Side-chain choices for a nanobody against a UPF0225 protein

A tryptophan set in a loop is the landmark of this site, which also takes in tyrosines from a helical region and a run of strand residues. The target is the UPF0225 protein SAMN02745752_01786 from Gammaproteobacteria, and the binder is a nanobody. Every structure and binding effect described here is computed, and none is measured.

The target sequence is: MNHQPIPCPCGSGKNLANCCQPLHQGEAARTPEQLMRSRYSAYVLQLADYLLDTWHPETRPKGMNFIDNPDWQKLEVLSSGQQGTRGQVHFKAWYTTPKGLRCLEEKSGFIKQKGRWYYHSGLILEP

The starting nanobody is: EVQLVESGGGLVQPGRSLTLSCAASGFDITDYNMGWYRQAPGKQRELVAAIHSDLIEYADSVKGRFTISRDNAKNSIYLQMNSLRPEDTALYYCAALEPYLLLTSYWGQGTQVTVSS

A model of the two together, with the target as the first chain:
């Protein structure tokens, strides 16, 4: 087995095992930003169960596939915050297409329930 | 089977108001990031207003003048455009974007808004 350290896809500068992987394995995110970074890494790693489990039931999609998953290149978190049980993260994510590099810009909303953060909804500013 | 049909565009004088409507079929708008985008001739398409769940965002150029709203029973979104200016002249599109990083999108044909003396 090759056990080389893998940089976390979220761009934190940490190895995956010391960044998002513990959350993928069940640890609760402490902040909306931590959850958002772990969900971005889950899109890169195509962890469907994790994405659905961290999605708030009110907005959770009925199913999920990665047929159209972009080739994600970089995540930049522009701001994040929380007030009570609500959180927000504003970010840019870059991806490649056959026509070149593109950028997704989103303001994502999060809700904390029973000690755990969930992704609720997002506004796509630049698709 | 998925359709987004815009209506309500037209020719109006500066300072007047218009309401745009977008009726969606083939999907539930509450599952999507719904929005209004516009494109003037020779320019790139730009965000005007977006709504998803209880989150709303506006382009800086329309804040305080335009209001996006949603009627879940009619599976429709609206754009109330007040204090229209000549620079608001554009083809206005309704769009449904998936709320996750998979970038699937649906677009209407557009409705023309022309603001002219």
């Amino acid at each position: 087995m090759n056990h080389q350290p893998i940089p976390c896809p979220c761009g934190s500068g940490k190895n995956l095992a010391n960044c998002c992987q513990p959350l993928h394995q069940g640890e609760a995110a402490r902040t909306p930003e931590q959850l958002m970074r772990s969900r971005y890494s889950a899109y890169v790693l195509q962890l469907a169960d994790y994405l659905l489990d961290t999605w708030h039931p009110e907005t959770r999609p009925k199913g999920m596939n990665f047929i159209d998953n972009p080739d994600w290149q970089k995540l930049e978190v522009l701001s994040s915050g929380q007030q009570g049980t609500r959180g927000q993260v504003h970010f840019k994510a870059w991806y490649t297409t056959p026509k070149g590099l593109r950028c997704l810009e989103e303001k994502s909303g999060f809700i904390k329930q029973k000690g755990r953060w969930y992704y609720h909804s997002g506004l796509i500013l630049e698709p | 089977e998925v359709q987004l049909v815009e209506s309500g565009g037209g020719l109006v004088q500066p300072g007047r108001s218009l309401t745009l409507s977008c009726a969606a079929s083939g999907f539930d708008i509450t599952d999507y990031n719904m929005g209004w985008y516009r494109q003037a001739p020779g320019k790139q398409r730009e965000l005007v207003a977006a709504i998803h769940s209880d989150l709303i965002e506006y382009a800086d150029s329309v804040k305080g003048r335009f209001t996006i709203s949603r009627d879940n029973a009619k599976n429709s979104i609206y754009l109330q455009m007040n204090s229209l200016r000549p620079e608001d002249t554009a083809l206005y599109y309704c769009a449904a974007l998936e709320p996750y990083l998979l970038l699937t999108s649906y677009w209407g044909q557009g409705t023309q808004v022309t603001v002219s003396s």

Residues are numbered sequentially along each chain, not by an antibody scheme. Each mutant is compared with the working design, the best so far.

Is tyrosine in place of the binder's Leu101, in CDR3, harmful or helpful to the complex? Neither; it is predicted to be roughly neutral, so leucine stays. Neither version can be placed reliably on the target, leaving no contacts to interpret.

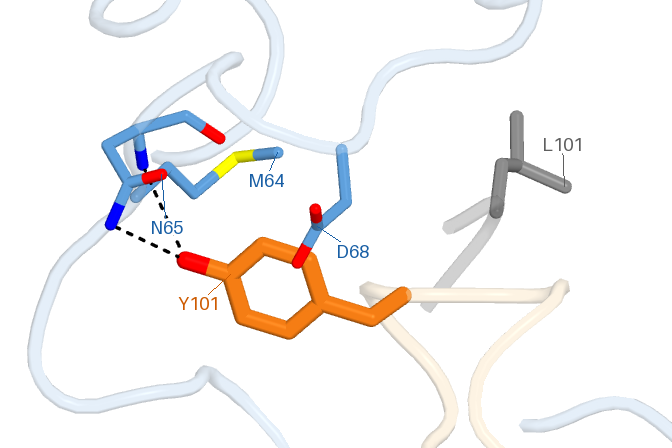
Tyrosine (orange) in place of Leu101 (gray, overlaid from the old binder), with target Met64, Asn65 and Asp68 in blue. These views use one predicted model apiece and draw its polar contacts as dashes; only those that persist from model to model count as bonds in the text.

Glycine in place of Ile51, in CDR2: keep or toss? Toss; predicted binding worsens. The binder still has no dependable position, so contacts cannot say why.

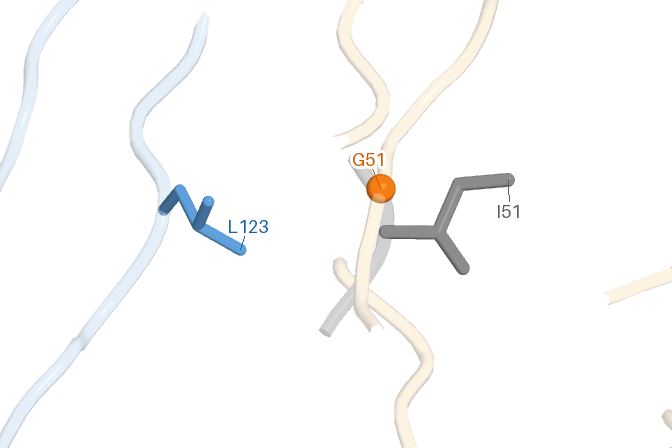
Glycine in place of Ile51, with target Leu123.

If we introduce glycine in place of Tyr100, in CDR3, should we expect the binder to improve? Yes, a large improvement is expected, and glycine joins the working design. The nanobody now takes a definite position, with Gly100 just brushing target Tyr43, Trp55, Glu106 and Tyr119. A tyrosine ring is probably too bulky to fit among them.

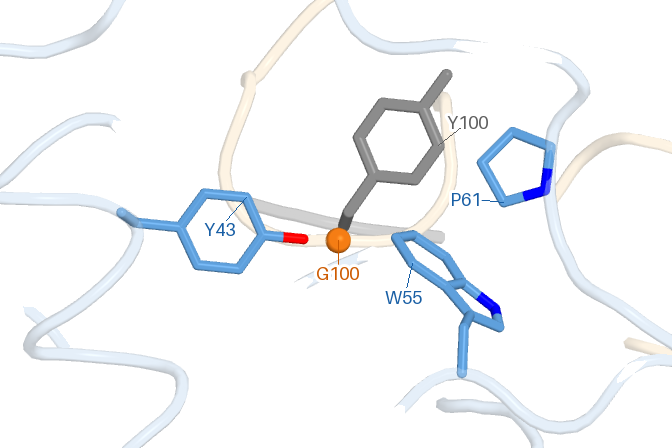
Glycine in place of Tyr100, with target Tyr43, Trp55 and Pro61.

What does proline in place of the binder's Ile51 do to target engagement? It is predicted to weaken it greatly. Either residue only grazes target Leu123, but the binder shifts: its His52 and Leu55 leave target Ser121, and His52 loses a hydrogen bond to the backbone of target Gly122. Since glycine also fares poorly, isoleucine may help hold CDR2 in shape.

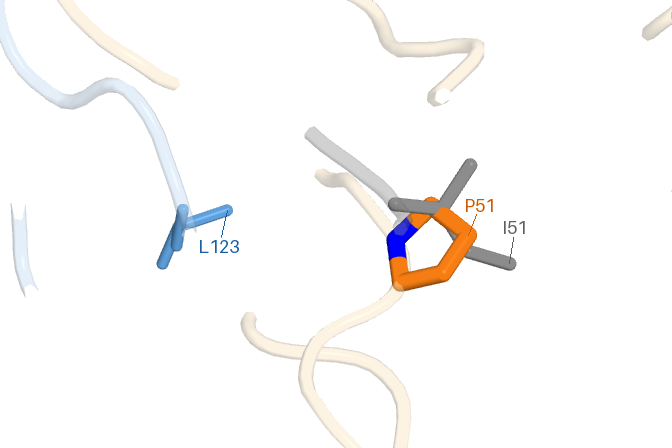
Proline in place of Ile51, with target Leu123.

Does isoleucine in place of the binder's Leu101 help or harm the complex? It harms it, by prediction. Leucine nestles against target Tyr40, Tyr43, Trp72 and Phe91. Isoleucine reaches target Leu104 but loses Tyr40 and a backbone hydrogen bond to Trp72, while binder Glu57 leaves target Leu125. Branching next to the backbone may suit this aromatic pocket poorly.

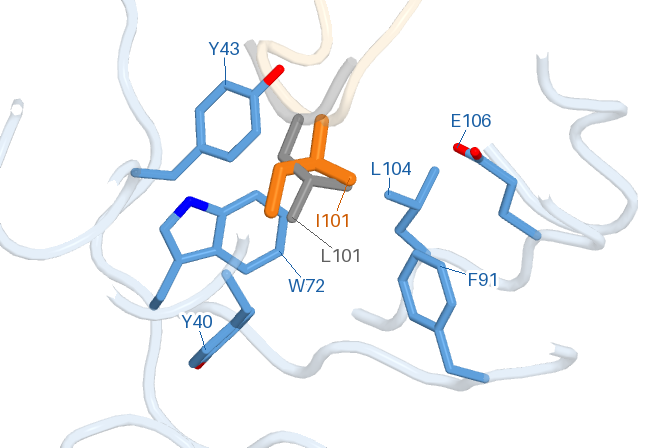
Isoleucine in place of Leu101, with target Tyr40, Tyr43, Trp72, Phe91 and Leu104.

Isoleucine in place of Leu102, in CDR3: keep or toss? Either; modelled binding is about the same, and leucine remains. Firm contact with target Tyr43, Met64 and Phe66 gives way to glancing contact with Tyr43, Met64, Asp68 and Pro70, so this position seems more forgiving of the swap.

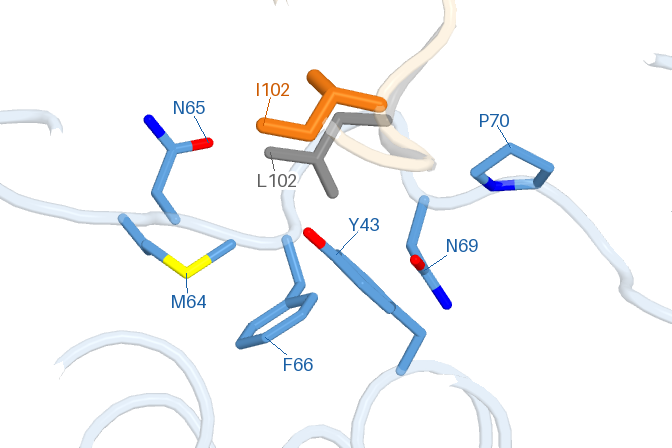
Isoleucine in place of Leu102, with target Tyr43, Met64, Phe66 and Pro70.

Should we expect improvement from arginine in place of Ala50, in CDR2? No, expect a steep decline. Alanine lightly touches target Leu123, whereas the mutant can no longer be positioned with confidence. There may be no room for a long, charged side chain.

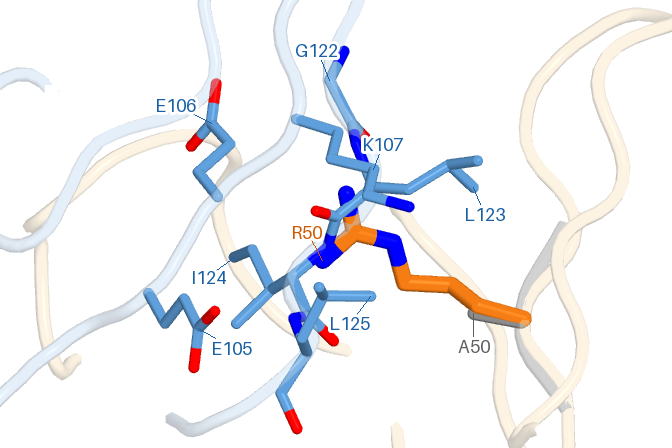
Arginine in place of Ala50, overlaid on the earlier complex, with target Glu105 to Lys107 and Gly122 to Leu125.

What follows for engagement from tryptophan in place of the binder's Leu101? Much weaker engagement is predicted. Tryptophan keeps leucine's aromatic partners, adds target Met36 and Leu104, and moves the backbone hydrogen bond from target Trp72 to Tyr43. Meanwhile binder Leu55 and Glu57 lose their packing against target Ser121 and Leu123, respectively. Overfilling the pocket may lever CDR2 away.

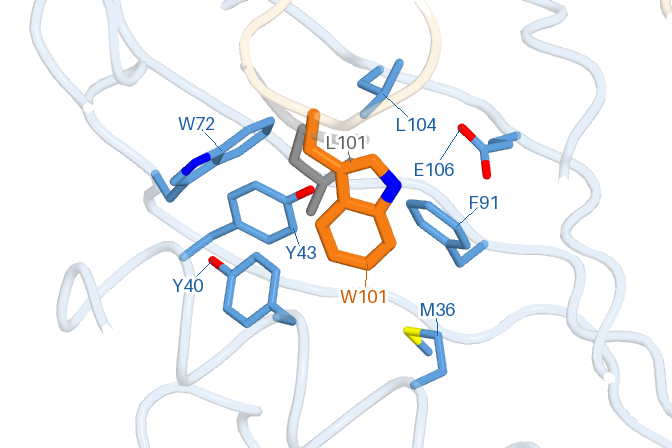
Tryptophan in place of Leu101, with target Met36, Tyr40, Tyr43, Trp72, Phe91 and Leu104.

Is arginine in place of Glu98, in CDR3, harmful or helpful? Very helpful in the prediction, and it is carried forward. Glutamate skims target Ile124, and arginine only skims target Thr59, Arg60 and Pro61, so direct contacts do not explain the gain.

The benefit may come from the loops resettling. The backbone of binder Gly100 gains a hydrogen bond to target Tyr43, binder Pro99 moves from target Trp55 to Gly122, and binder Asn33 switches its hydrogen bond from the backbone of target Gly122 to that of Ile124. Binder Leu102 gives up target Phe66.

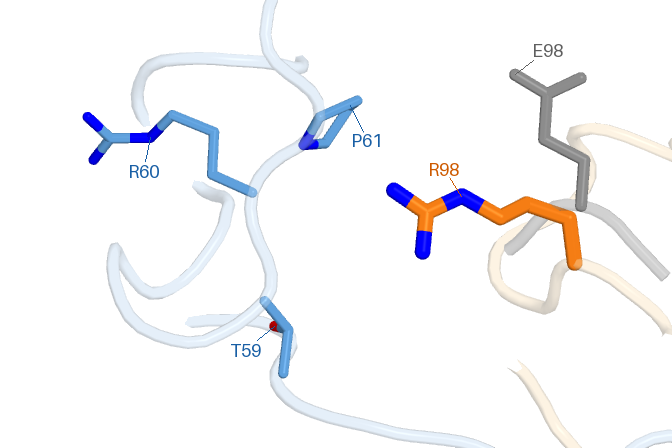
Arginine in place of Glu98, with target Thr59, Arg60 and Pro61.

Methionine in place of the binder's Leu101: keep or toss? Either; computed binding hardly changes, so leucine stays. Methionine holds the same aromatic partners and adds target Leu104, while binder Asn33 and Tyr37 lose packing against target Leu123 and Pro127, respectively. Its flexible chain presumably adapts to the pocket better than isoleucine or tryptophan.

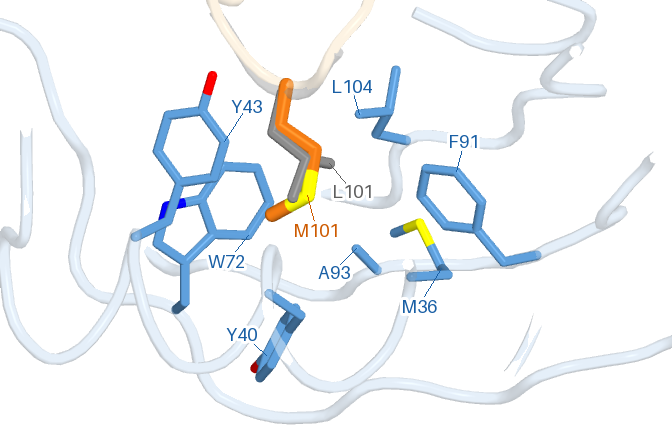
Methionine in place of Leu101, with target Tyr40, Tyr43, Trp72, Phe91 and Leu104.

With threonine in place of His52, in CDR2, should the binder improve? No, a large decline is expected. Histidine lies against target Ser121 and hydrogen-bonds to the backbone of Gly122, while threonine scarcely reaches Gly122 and Leu123. Binder Asp54 loses its salt bridge to target Arg86, and binder Leu55 loses target Ser121 and Leu123. Although binder Asn33 picks up a bond to Gly122, histidine appears to anchor the whole loop.

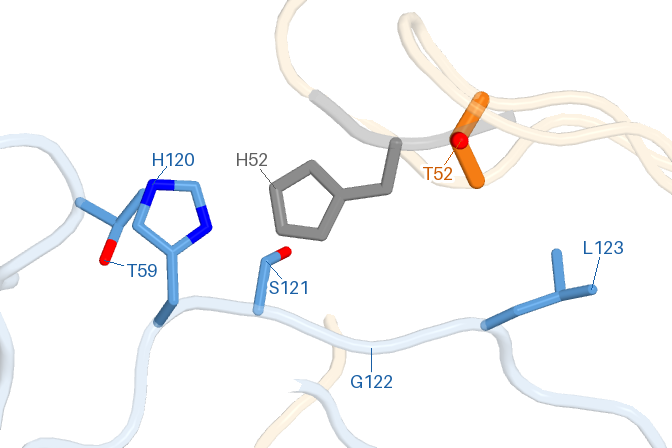
Threonine in place of His52, with target Ser121, Gly122 and Leu123.

How does tyrosine in place of Ile56, in CDR2, affect engagement? No real change is predicted, and isoleucine is retained. Both side chains make only marginal contact with target Leu123, which probably explains the indifference.

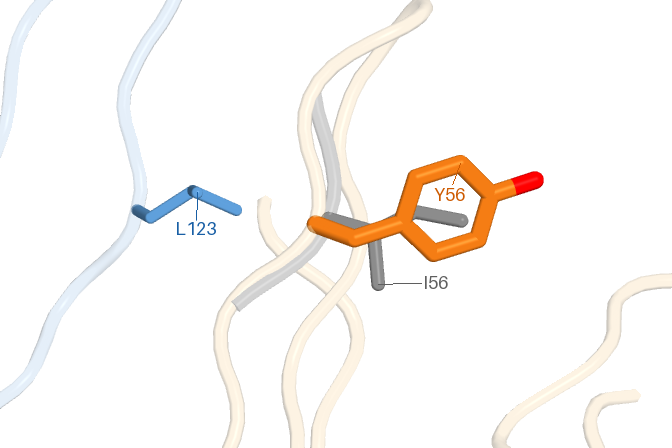
Tyrosine in place of Ile56, with target Leu123.

Does tryptophan in place of Asp54, in CDR2, harm or help? Neither, in the model, so aspartate stays. The salt bridge with target Arg86 is exchanged for packing against Arg86, Gly109, Ile111 and His120. Among nearby adjustments, binder Ser53 gains a hydrogen bond to target Ser121. The broad ring plausibly repays the lost charge pairing.

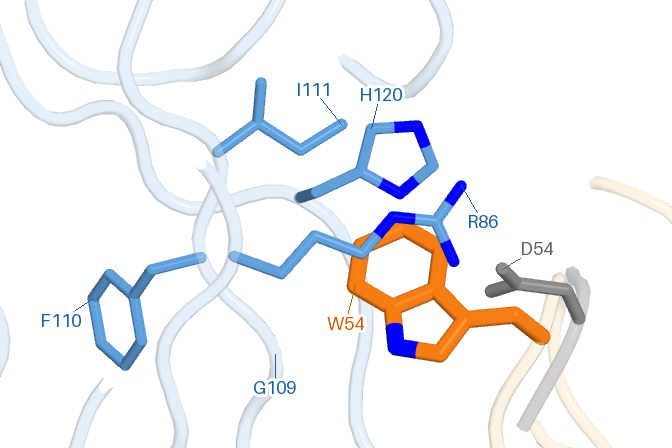
Tryptophan in place of Asp54, with target Arg86, Gly109, Ile111 and His120.

Aspartate in place of Ser53, in CDR2: keep or toss? Toss; predicted binding is far worse. Serine only brushes target His120 and Ser121, and aspartate only His120, but the neighbours suffer. Binder His52 trades its packing on target Ser121 and its bond to Gly122 for a hydrogen bond to Ser121, and binder Asp54 loses its salt bridge. Adjacent negative charges may distort the loop.

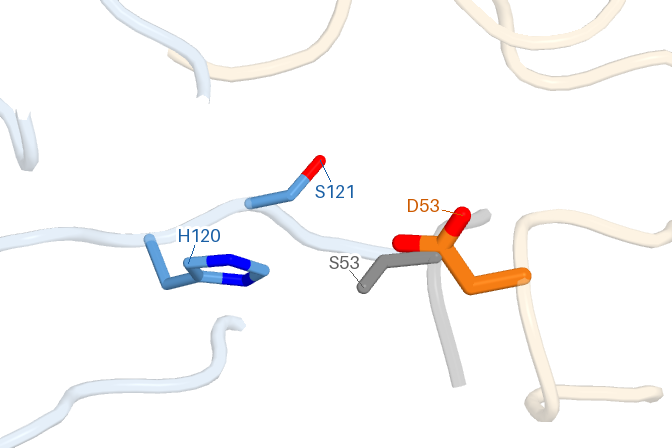
Aspartate in place of Ser53, with target His120 and Ser121.

If we put tryptophan in place of Asn33, in CDR1, should we expect improvement? No, expect a sharp decline. Asparagine rests on target Leu123 and Ile124 and hydrogen-bonds to the Ile124 backbone. Tryptophan keeps Leu123 and bonds to target Ser121, but lets go of Ile124. Binder His52 and Asp54 also lose their holds, suggesting that the ring crowds CDR2.

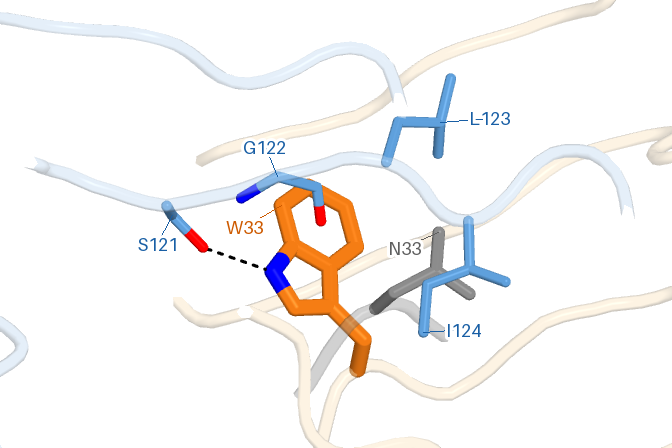
Tryptophan in place of Asn33, with target Ser121 to Ile124.

What is the consequence for engagement of serine in place of the binder's Asn33? Stronger engagement is predicted, and serine enters the working design. It preserves the packing on target Leu123 and Ile124 and the bond to the Ile124 backbone. Binder Leu55 gains target Gly122, while binder Tyr37 and Glu57 lose packing against target Pro127 and Leu123, respectively. These exchanges do not clearly explain the gain, though a smaller side chain may do the same job with less crowding.

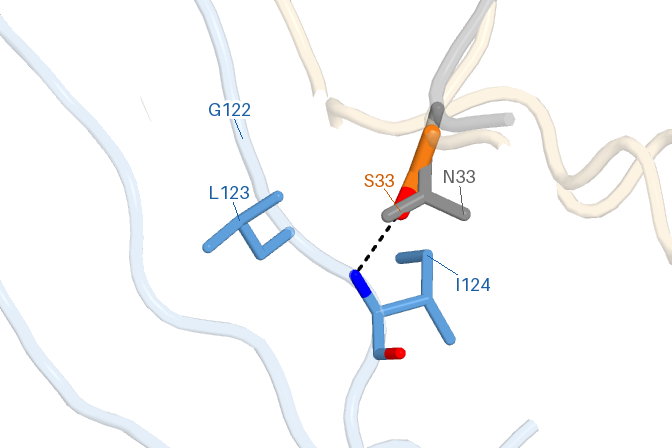
Serine in place of Asn33, with target Gly122, Leu123 and Ile124.

Is aspartate in place of the binder's Gly100 harmful or helpful? Neither; the prediction is roughly neutral, and glycine stays. Glycine's backbone hydrogen-bonds to target Tyr43, Glu106 and Tyr119. Aspartate loses the Tyr119 bond, but packs against target Tyr43, Trp55 and Tyr119 and forms a salt bridge with target Arg39. Repulsion from nearby Glu106 may cancel those gains.

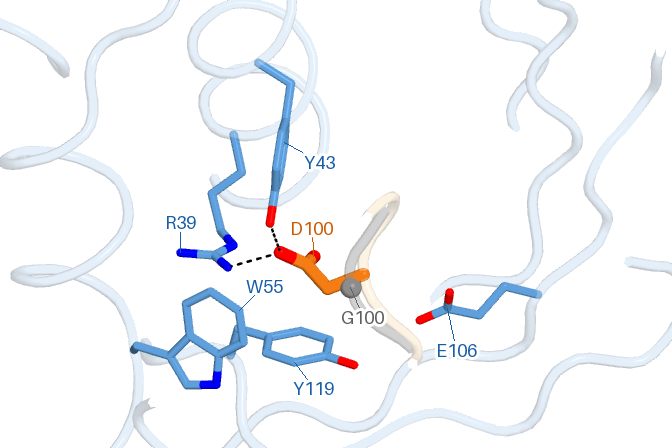
Aspartate in place of Gly100, with target Arg39, Tyr43, Trp55, Glu106 and Tyr119.

The best design overall carries serine in place of Asn33, arginine in place of Glu98 and glycine in place of Tyr100. It is predicted to bind far better than the start, with a confidently modelled interface.

Its sequence is: EVQLVESGGGLVQPGRSLTLSCAASGFDITDYSMGWYRQAPGKQRELVAAIHSDLIEYADSVKGRFTISRDNAKNSIYLQMNSLRPEDTALYYCAALRPGLLLTSYWGQGTQVTVSS

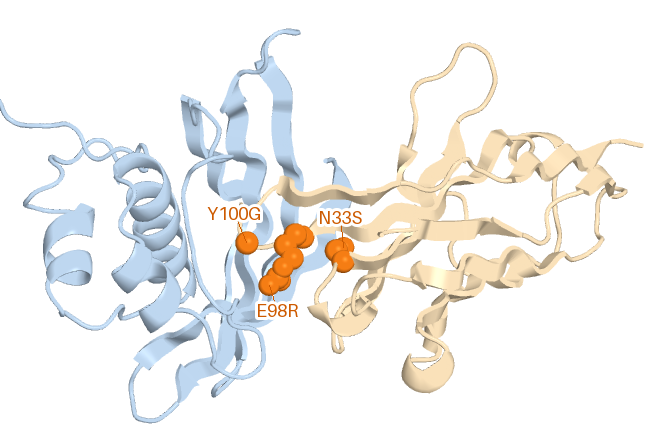
The final complex, with the target pale blue, the binder pale orange, and binder Ser33, Arg98 and Gly100 marked as orange spheres.

The predictions favor a binder that holds both the target's aromatic pocket and its strand from Ser121 to Leu125. The pocket, lined by Tyr40, Tyr43, Trp72 and Phe91, takes leucine or methionine at binder position 101, with Leu102 and Leu103 covering nearby hydrophobic surface. In the same loop, they favor glycine or aspartate over tyrosine at 100, and arginine over glutamate at 98.

Along the strand, they favor hydrogen bonds to the target's backbone from a small polar residue at binder position 33, histidine at 52 and tyrosine at 37, with Leu55 packed alongside. Binder Glu57 pairs with target Lys107, and position 54 can meet target Arg86 with either an acid or a tryptophan ring. The changes to avoid in the binder are tryptophan at 33 or 101, isoleucine at 101, arginine at 50, glycine or proline at 51, threonine at 52 and aspartate at 53.